# Antibody design against a Vibrio JAB domain-containing protein

The target is a JAB domain-containing protein from Vibrio.

Target sequence: MFEQEAMREHPNECCAIVYNDKLHITKNAATDKRAAFLIPRLKMLEAYKSNTGLQRVIHSHTMTNEQPSEQDLQGMRSTNCPWSIYSTMTKAWYHSDEDENEGIFPR

Starting antibody Fv, numbered sequentially along each chain: VH: QVQLVESGGGLVQPGRSLRLSCAASGFTFFIFGMHWVRQVPGKGLEWVSGIKAFSGKTVYADFVKGRFTIARDNAKNSLFLQMNSLRAEDTALYYCAKLTYIGNSLRAVMDVWGQGTTVTVSS VL: AIQMTQSPSSLSASVGDRVTITCRTSQTVGSALNWYQQKPGKAPKLLIYDASNLQSGVPSRFSGSGYGTDFTLTISSLQPEDFATYFCQQSYKLPWAFGQGTKVEIK

Folding the sequences together gives this model.
Amino acid sequence: MFEQEAMREHPNECCAIVYNDKLHITKNAATDKRAAFLIPRLKMLEAYKSNTGLQRVIHSHTMTNEQPSEQDLQGMRSTNCPWSIYSTMTKAWYHSDEDENEGIFPR
Amino acid sequence: QVQLVESGGGLVQPGRSLRLSCAASGFTFFIFGMHWVRQVPGKGLEWVSGIKAFSGKTVYADFVKGRFTIARDNAKNSLFLQMNSLRAEDTALYYCAKLTYIGNSLRAVMDVWGQGTTVTVSS
Amino acid sequence: AIQMTQSPSSLSASVGDRVTITCRTSQTVGSALNWYQQKPGKAPKLLIYDASNLQSGVPSRFSGSGYGTDFTLTISSLQPEDFATYFCQQSYKLPWAFGQGTKVEIK
């Protein structure tokens, strides 16, 4: 589902958020969509005000592998939720919560 | 509304196998981790196994390792537990549960459980 | 594995009473402690997550507190529908563990 949309949006970054236990693919509001993503402010407010709050942030990388950039790491800290990144180049996923079952999550 | 429905329980002799199923609806299944928890008469609740969202990495309680296999089919919104070499102590009510993050919390919680399916292992 | 001990194992109380249930862990779980209610023949229902957060749809007479190894669930004014068994659960590290339960009976 997200993978198909990410491939269709290539070379632009595709993004989504999870709230109310559902995936919400959103418009990428970034100025340079090939290098960045920006989830629209109204969508973020909907997620924060929902019964579940913001549950996950998801976006694609189109020019690099699935590993988080420094900007992605900053976003993970500020949103305080797990992130997932799909690379349209490697066709692989990164998940910030990958090691949750091995111990404490400081994040 | 989120709903989880377990099936596949029954009466079985020791050493035999059963496969439990959990049908999920009302949420985007593949983005959540899923777990099995059992309720043992007289001993209460015991965590059995979990499978992560997306890639489906698996984890098991020590008392079921090598005997039980958790699996998911994201296309069918289904979770499974293959239980081999069953023992009398595996007798329990087996629940599936959805694992999620709520609000600004980085701790996951099993927020919705099914009604369970009963497994009885008896000679 | 982390050992979980609830007190008391059972109690009887009248409608309107303040009820307190404690949960102790064999090592620190930080705030990673959840409370569930289970009525006969039903699945457990999440009441409190992360020590003190009230799940959506749960009445405000329920509250949780604690950090580390000592945790408390309080029902400020017991109602007839609160007749149930209550479980604590640590979500700090695998394998997750549950308390043995506290059965609350109405006099």

Every structure and every effect on binding described here comes from computation, not from laboratory measurement.

## Round 1

Heavy-chain Thr28, in CDR-H1, lies against target Lys22 and Leu23 and hydrogen-bonds to the backbones of Asp21 and Leu23. What does Thr28→Val do?

Result: The variant comes out behind the parent sequence in the prediction. Valine keeps the packing and the backbone bond to Asp21 but loses the bond to Leu23. The two side chains have similar shapes, so the missing hydroxyl is the likely cost.

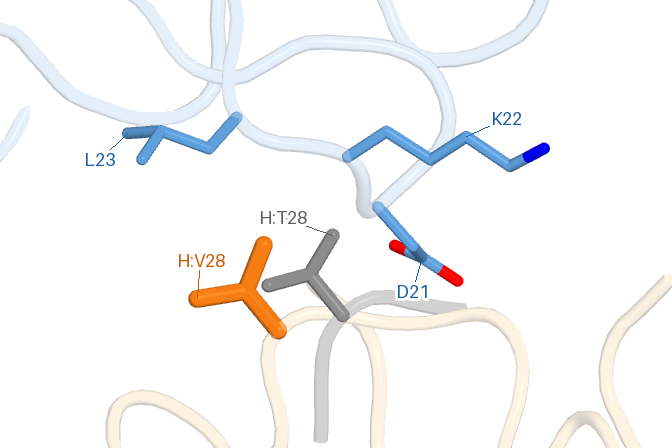
Heavy-chain Thr28→Val beside target Asp21, Lys22 and Leu23, with the old side chain gray, the new one orange and the target's residues blue. Throughout, dashed lines are the polar contacts of just the one model drawn; the text goes by what most predictions agree on, which may be fewer bonds.

## Round 2

In CDR-H3, heavy-chain Thr100 hydrogen-bonds to target Gln55. How does the longer side chain of Thr100→Gln fare?

Result: In the prediction, it comes out behind. Glutamine only grazes target Thr52 and Gln55, the antibody shifts, and heavy-chain Phe32 also loses touch with Gln55. The extra length may be hard to accommodate.

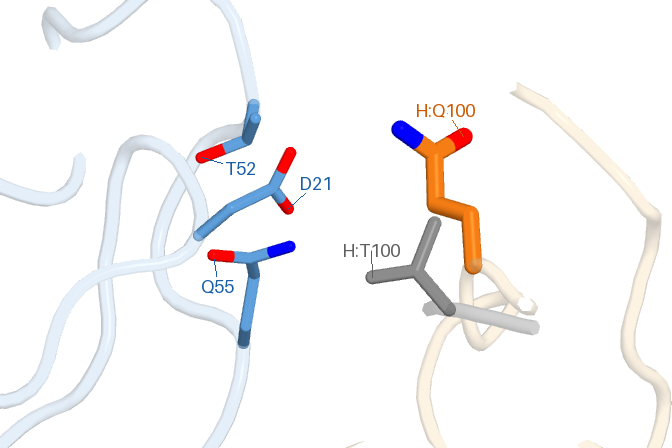
Heavy-chain Thr100→Gln with target Asp21, Thr52 and Gln55.

## Round 3

Heavy-chain Asn104, also in CDR-H3, bonds to target Asn80 through its backbone. What follows from Asn104→Val?

Result: This replacement comes out behind in the prediction. The Asn80 bond survives, but neighboring heavy-chain Gly103 loses its backbone bond to target Thr52. Branched valine prefers different backbone angles from asparagine and may reshape the loop.

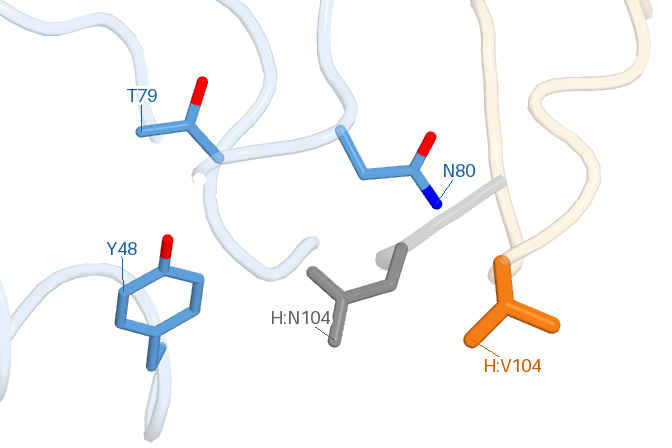
Heavy-chain Asn104→Val with target Tyr48, Thr79 and Asn80.

## Round 4

Heavy-chain Ile31, in CDR-H1, rests on target Val18 and Leu23, while heavy-chain Lys57, in CDR-H2, forms a salt bridge with target Glu98. What is the effect of Ile31→Val/Lys57→Thr?

Result: The pair comes out far ahead in the prediction and becomes the parent sequence. Val31 keeps only the Val18 contact, Thr57 just brushes Glu98, and heavy-chain Phe32 now reaches Val18. Smaller side chains may let the loops settle better, and the salt bridge appears dispensable, but neither replacement can be credited alone.

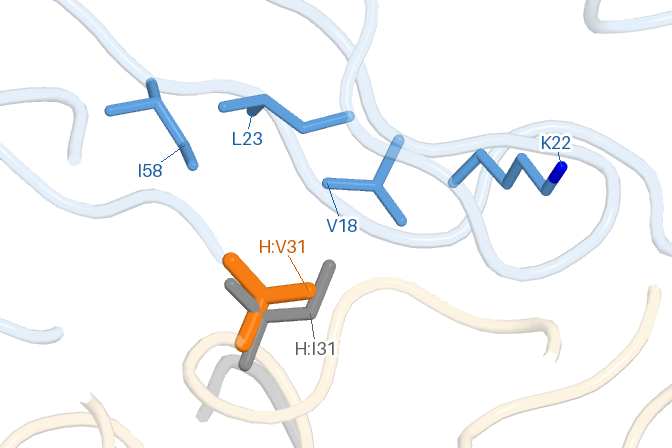
Heavy-chain Ile31→Val with target Val18, Lys22, Leu23 and Ile58.

## Round 5

Heavy-chain Ile51, in CDR-H2, has marginal contact with target Phe105. Heavy-chain Lys98, at the base of CDR-H3, lies against target Asp21 and forms a salt bridge with it. How does Ile51→Phe/Lys98→Phe compare?

Result: It comes out far behind in the prediction, with no reliable placement on the target and so no contacts to interpret. Phenylalanine cannot pair with Asp21's charge, though added bulk at position 51 could also be responsible.

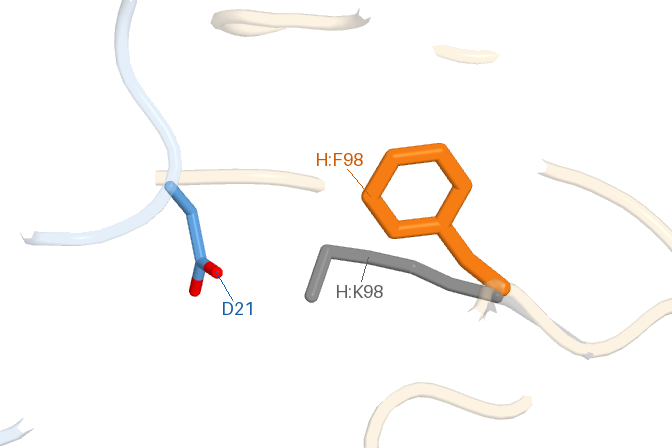
Heavy-chain Lys98→Phe near target Asp21, with the variant laid onto the parent sequence's pose.

## Round 6

Light-chain Ser56, in CDR-L2, skims target Asn51. What happens with Ser56→Asp?

Result: The prediction puts it about level with the parent sequence, which is retained. Aspartate makes fuller contact with Asn51, but this peripheral spot seems to contribute little.

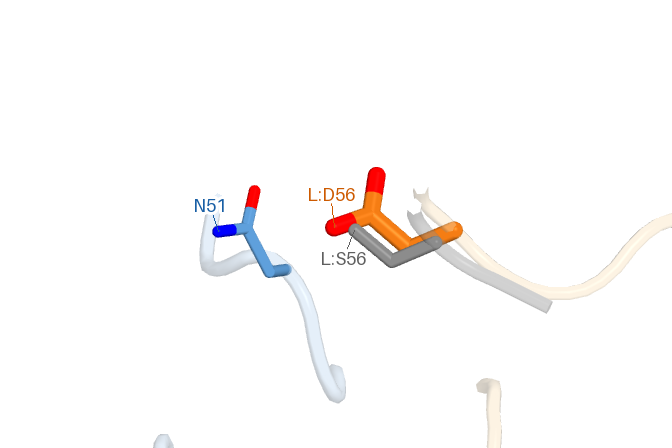
Light-chain Ser56→Asp with target Asn51.

## Round 7

In CDR-H3, heavy-chain Gly103 shares a backbone hydrogen bond with target Thr52, and heavy-chain Ala108 has no consistent partner. What comes of Gly103→Arg/Ala108→Tyr?

Result: The variant comes out ahead in the prediction, and both replacements are carried forward. The antibody repositions, with Arg103 bonding to the backbones of target Ser50 and Asn51. Tyr108 hydrogen-bonds to target Asp97 and lies against Phe105, which heavy-chain Leu106 now touches too. The larger side chains probably reach surface that glycine and alanine cannot, although their separate shares are unknown.

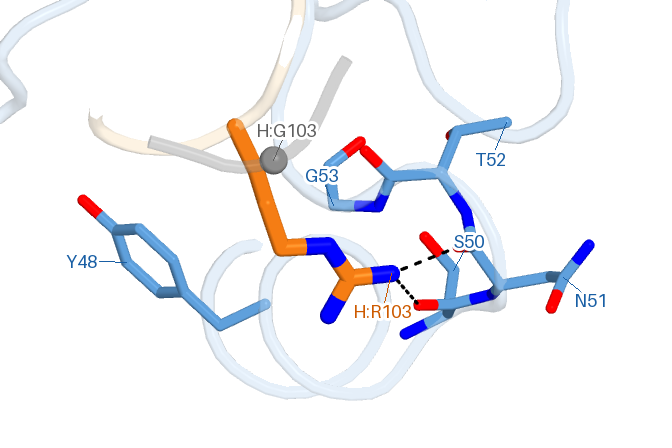
Heavy-chain Gly103→Arg with target Tyr48, Ser50, Asn51, Thr52 and Gly53.

## Round 8

Light-chain Ala32, in CDR-L1, makes no lasting contact with the target. What does Ala32→Ser change?

Result: Serine comes out ahead in the prediction and joins the parent sequence. It only brushes target Ile104, so its own contact explains little. Elsewhere, heavy-chain Arg103 gains contacts with target Thr79 and Asn80, and heavy-chain Leu106 with target Arg107, while heavy-chain Thr100 loses its Gln55 bond. The benefit may come indirectly, through the seating of CDR-H3.

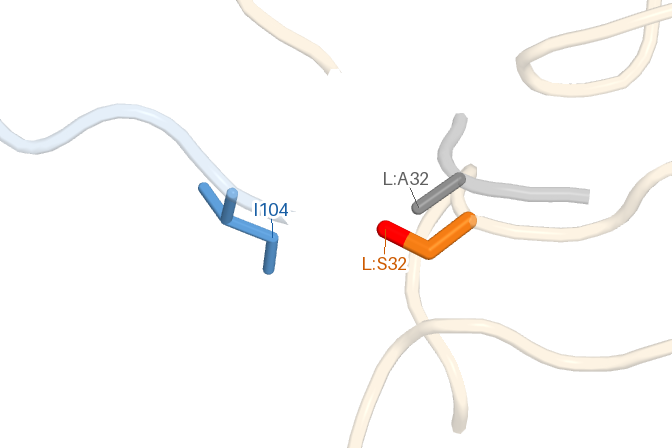
Light-chain Ala32→Ser with target Ile104.

## Round 9

Heavy-chain Ala53, in CDR-H2, lightly touches target Arg56, and heavy-chain Arg107, in CDR-H3, leans on target Ile104. How does Ala53→Ile/Arg107→Lys perform?

Result: Together they come out behind in the prediction. Ile53 reaches target His95, but heavy-chain Lys52 loses its bond to the Asp97 backbone and heavy-chain Phe54 leaves Arg56. Lys107 finds no regular partner. Crowding in CDR-H2, the lost Ile104 contact, or both could be responsible.

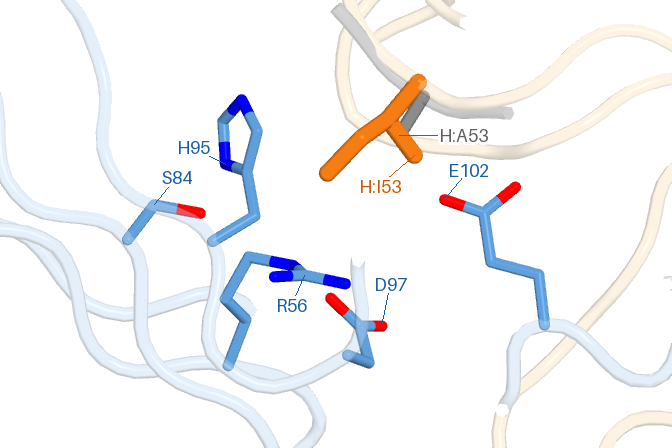
Heavy-chain Ala53→Ile with target Arg56, Ser84, His95, Asp97 and Glu102.

## Round 10

Heavy-chain Lys98 still holds its salt bridge with target Asp21. What does Lys98→Tyr do on its own?

Result: Tyrosine comes out behind in the prediction. It touches and hydrogen-bonds to Asp21, but a neutral hydroxyl is probably an incomplete substitute for a positive charge. That charge may matter especially because heavy-chain Asp111 also sits near the acidic Asp21.

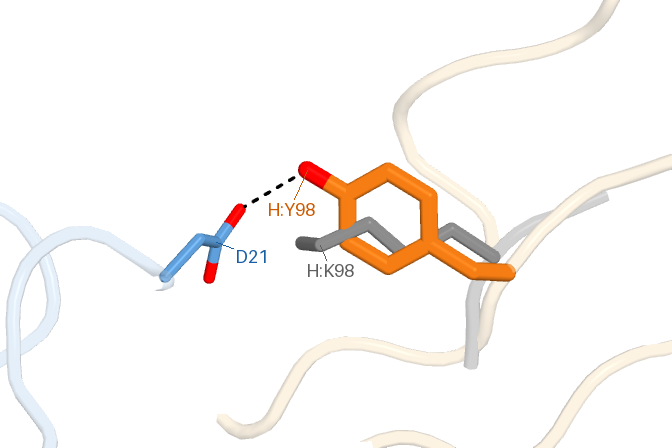
Heavy-chain Lys98→Tyr with target Asp21.

## Round 11

In CDR-H1, heavy-chain Gly26 grazes target Lys22, and heavy-chain Phe32 nestles against target Val18, Asp21 and Gln55. What is the outcome of Gly26→Leu/Phe32→Tyr?

Result: The prediction has this pair coming out far behind. Leu26 still only grazes Lys22, while Tyr32 keeps the ring's contacts and adds hydrogen bonds to Gln55 and the Asp21 backbone. The contacts do not explain the drop. Loop strain from leucine or the cost of burying a hydroxyl might contribute.

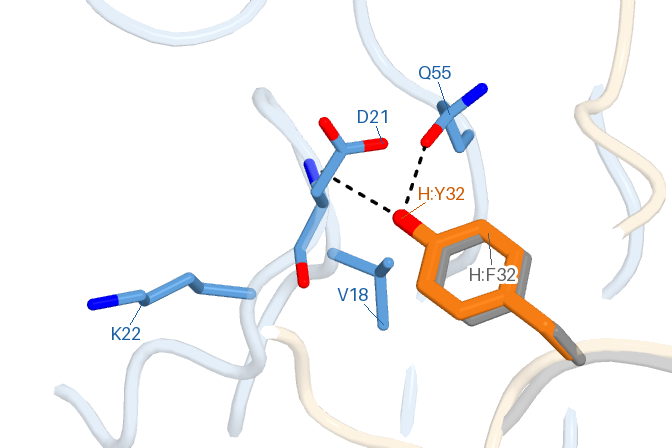
Heavy-chain Phe32→Tyr with target Val18, Asp21, Lys22 and Gln55.

## Round 12

Heavy-chain Lys98 offers target Asp21 both a charge and a hydrocarbon stem. How does Lys98→Leu fare?

Result: Leucine comes out far behind in the prediction. It loses steady contact with the target, and heavy-chain Leu106, Arg107 and Tyr108 each lose a contact along target residues 103–105. The variants at position 98 suggest that charge pairing serves best, a hydrogen bond partly compensates, and a purely nonpolar side chain suits Asp21 least.

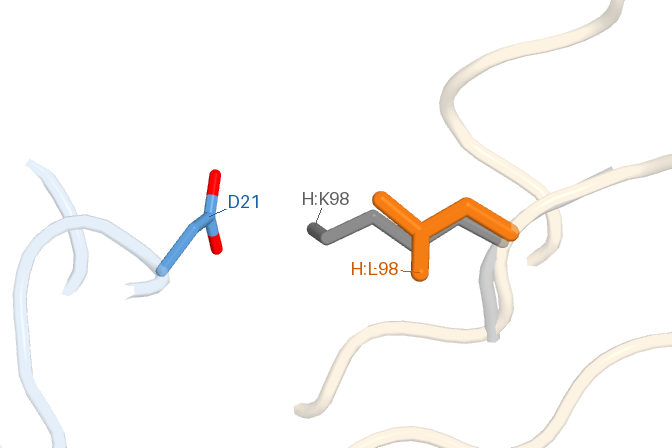
Heavy-chain Lys98→Leu with target Asp21.

## Round 13

Heavy-chain Phe54, in CDR-H2, sits against target Arg56, Ser84, Trp93 and His95. Heavy-chain Tyr108 lies along target Asp97, Glu100, Gly103, Ile104 and Phe105, hydrogen-bonding to Asp97 and the Gly103 backbone. What does Phe54→Tyr/Tyr108→Lys produce?

Result: This variant comes out far behind in the prediction. Tyr54 retains only Trp93 and His95. Lys108 forms salt bridges with target Glu100 and Glu102 and still touches Phe105, but gives up tyrosine's other contacts. Exposed salt bridges may not repay the lost ring packing, though either replacement could drive the decline.

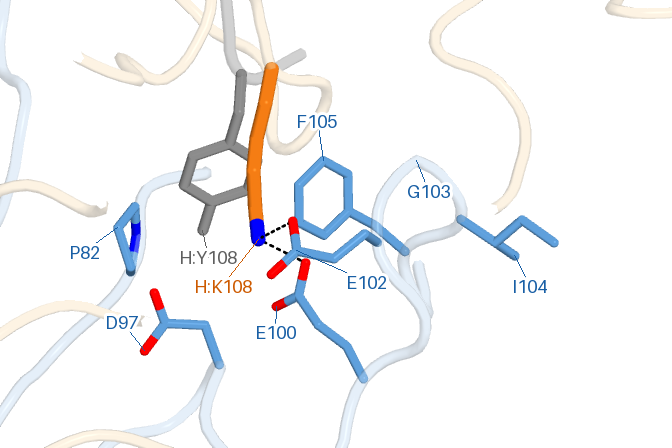
Heavy-chain Tyr108→Lys with target Pro82, Asp97, Glu100, Glu102, Gly103, Ile104 and Phe105.

## Round 14

Heavy-chain Thr57 now hydrogen-bonds to target Glu98, and heavy-chain Thr100 lightly touches target Asp21 and Gln55. Where does Thr57→Ile/Thr100→Glu land?

Result: It comes out far behind the parent sequence in the prediction. Ile57 cannot make the Glu98 bond. Glu100 bonds to Gln55 but brings a negative charge close to Asp21, and heavy-chain Tyr101 loses contacts with target Gln55, Asn80 and Phe105. Repulsion and extra length are plausible causes, as is the missing hydroxyl at position 57.

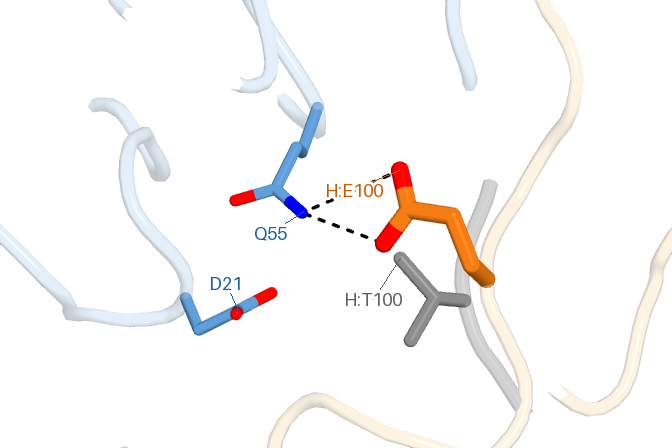
Heavy-chain Thr100→Glu with target Asp21 and Gln55.

## Round 15

Heavy-chain Gly26 sits at the rim of the interface, in faint contact with target Lys22. What does Gly26→Ser do?

Result: The two designs come out roughly even in the prediction, and glycine stays. Serine's contact is just as faint. A small side chain seems tolerated here, which does not settle whether leucine is at fault in round 11.

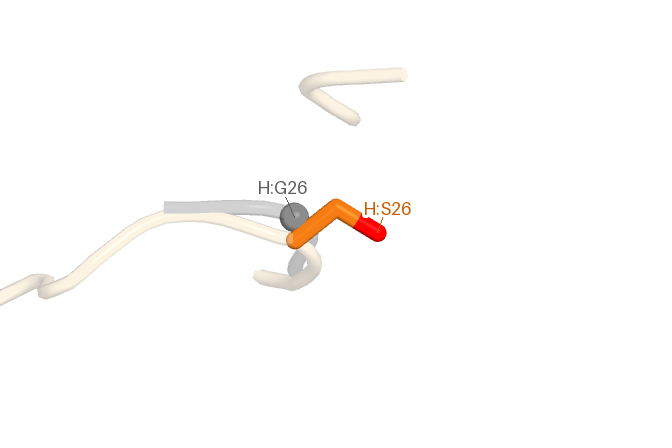
Heavy-chain Gly26→Ser, with no target residue close enough to be drawn.

## The final design

The best design is the one from round 8, combining heavy-chain Ile31→Val/Lys57→Thr/Gly103→Arg/Ala108→Tyr with light-chain Ala32→Ser. It comes out far ahead of the starting antibody in the prediction, and its interface is modelled with confidence.

Final sequence: VH: QVQLVESGGGLVQPGRSLRLSCAASGFTFFVFGMHWVRQVPGKGLEWVSGIKAFSGTTVYADFVKGRFTIARDNAKNSLFLQMNSLRAEDTALYYCAKLTYIRNSLRYVMDVWGQGTTVTVSS VL: AIQMTQSPSSLSASVGDRVTITCRTSQTVGSSLNWYQQKPGKAPKLLIYDASNLQSGVPSRFSGSGYGTDFTLTISSLQPEDFATYFCQQSYKLPWAFGQGTKVEIK

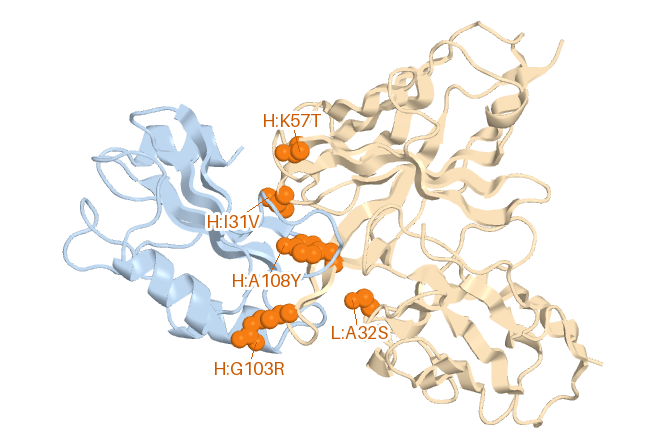
The whole final complex, with the target pale blue, the binder pale orange and the side chains that differ from the start shown as orange spheres.

## What this target wants from a binder

Around target Asp21, the predictions favor a positive partner, heavy-chain Lys98, and a hydroxyl at heavy-chain 28 to bond with the Leu23 backbone. Nonpolar heavy-chain Val31 and Phe32 cover target Val18.

Aromatic rings carry much of the remaining modelled interface: heavy-chain Phe54 by target Trp93 and His95, Tyr101 by target Pro82 and Phe105, and Tyr108 along the target loop from Asp97 to Phe105. The favored design also has a long, hydrogen-bonding heavy-chain Arg103 by target Thr79 and Asn80, a small polar heavy-chain Thr57 by target Glu98, and serine at light-chain 32. Most of these residues are tested only in pairs or not at all, so their individual value is uncertain.

The predictions discourage uncharged replacements at heavy-chain 98, longer or acidic side chains at heavy-chain 100, and valine at heavy-chain 104. Added hydrogen bonds and salt bridges do not reliably improve predicted binding, so judge each replacement by what it displaces as well as by what it adds.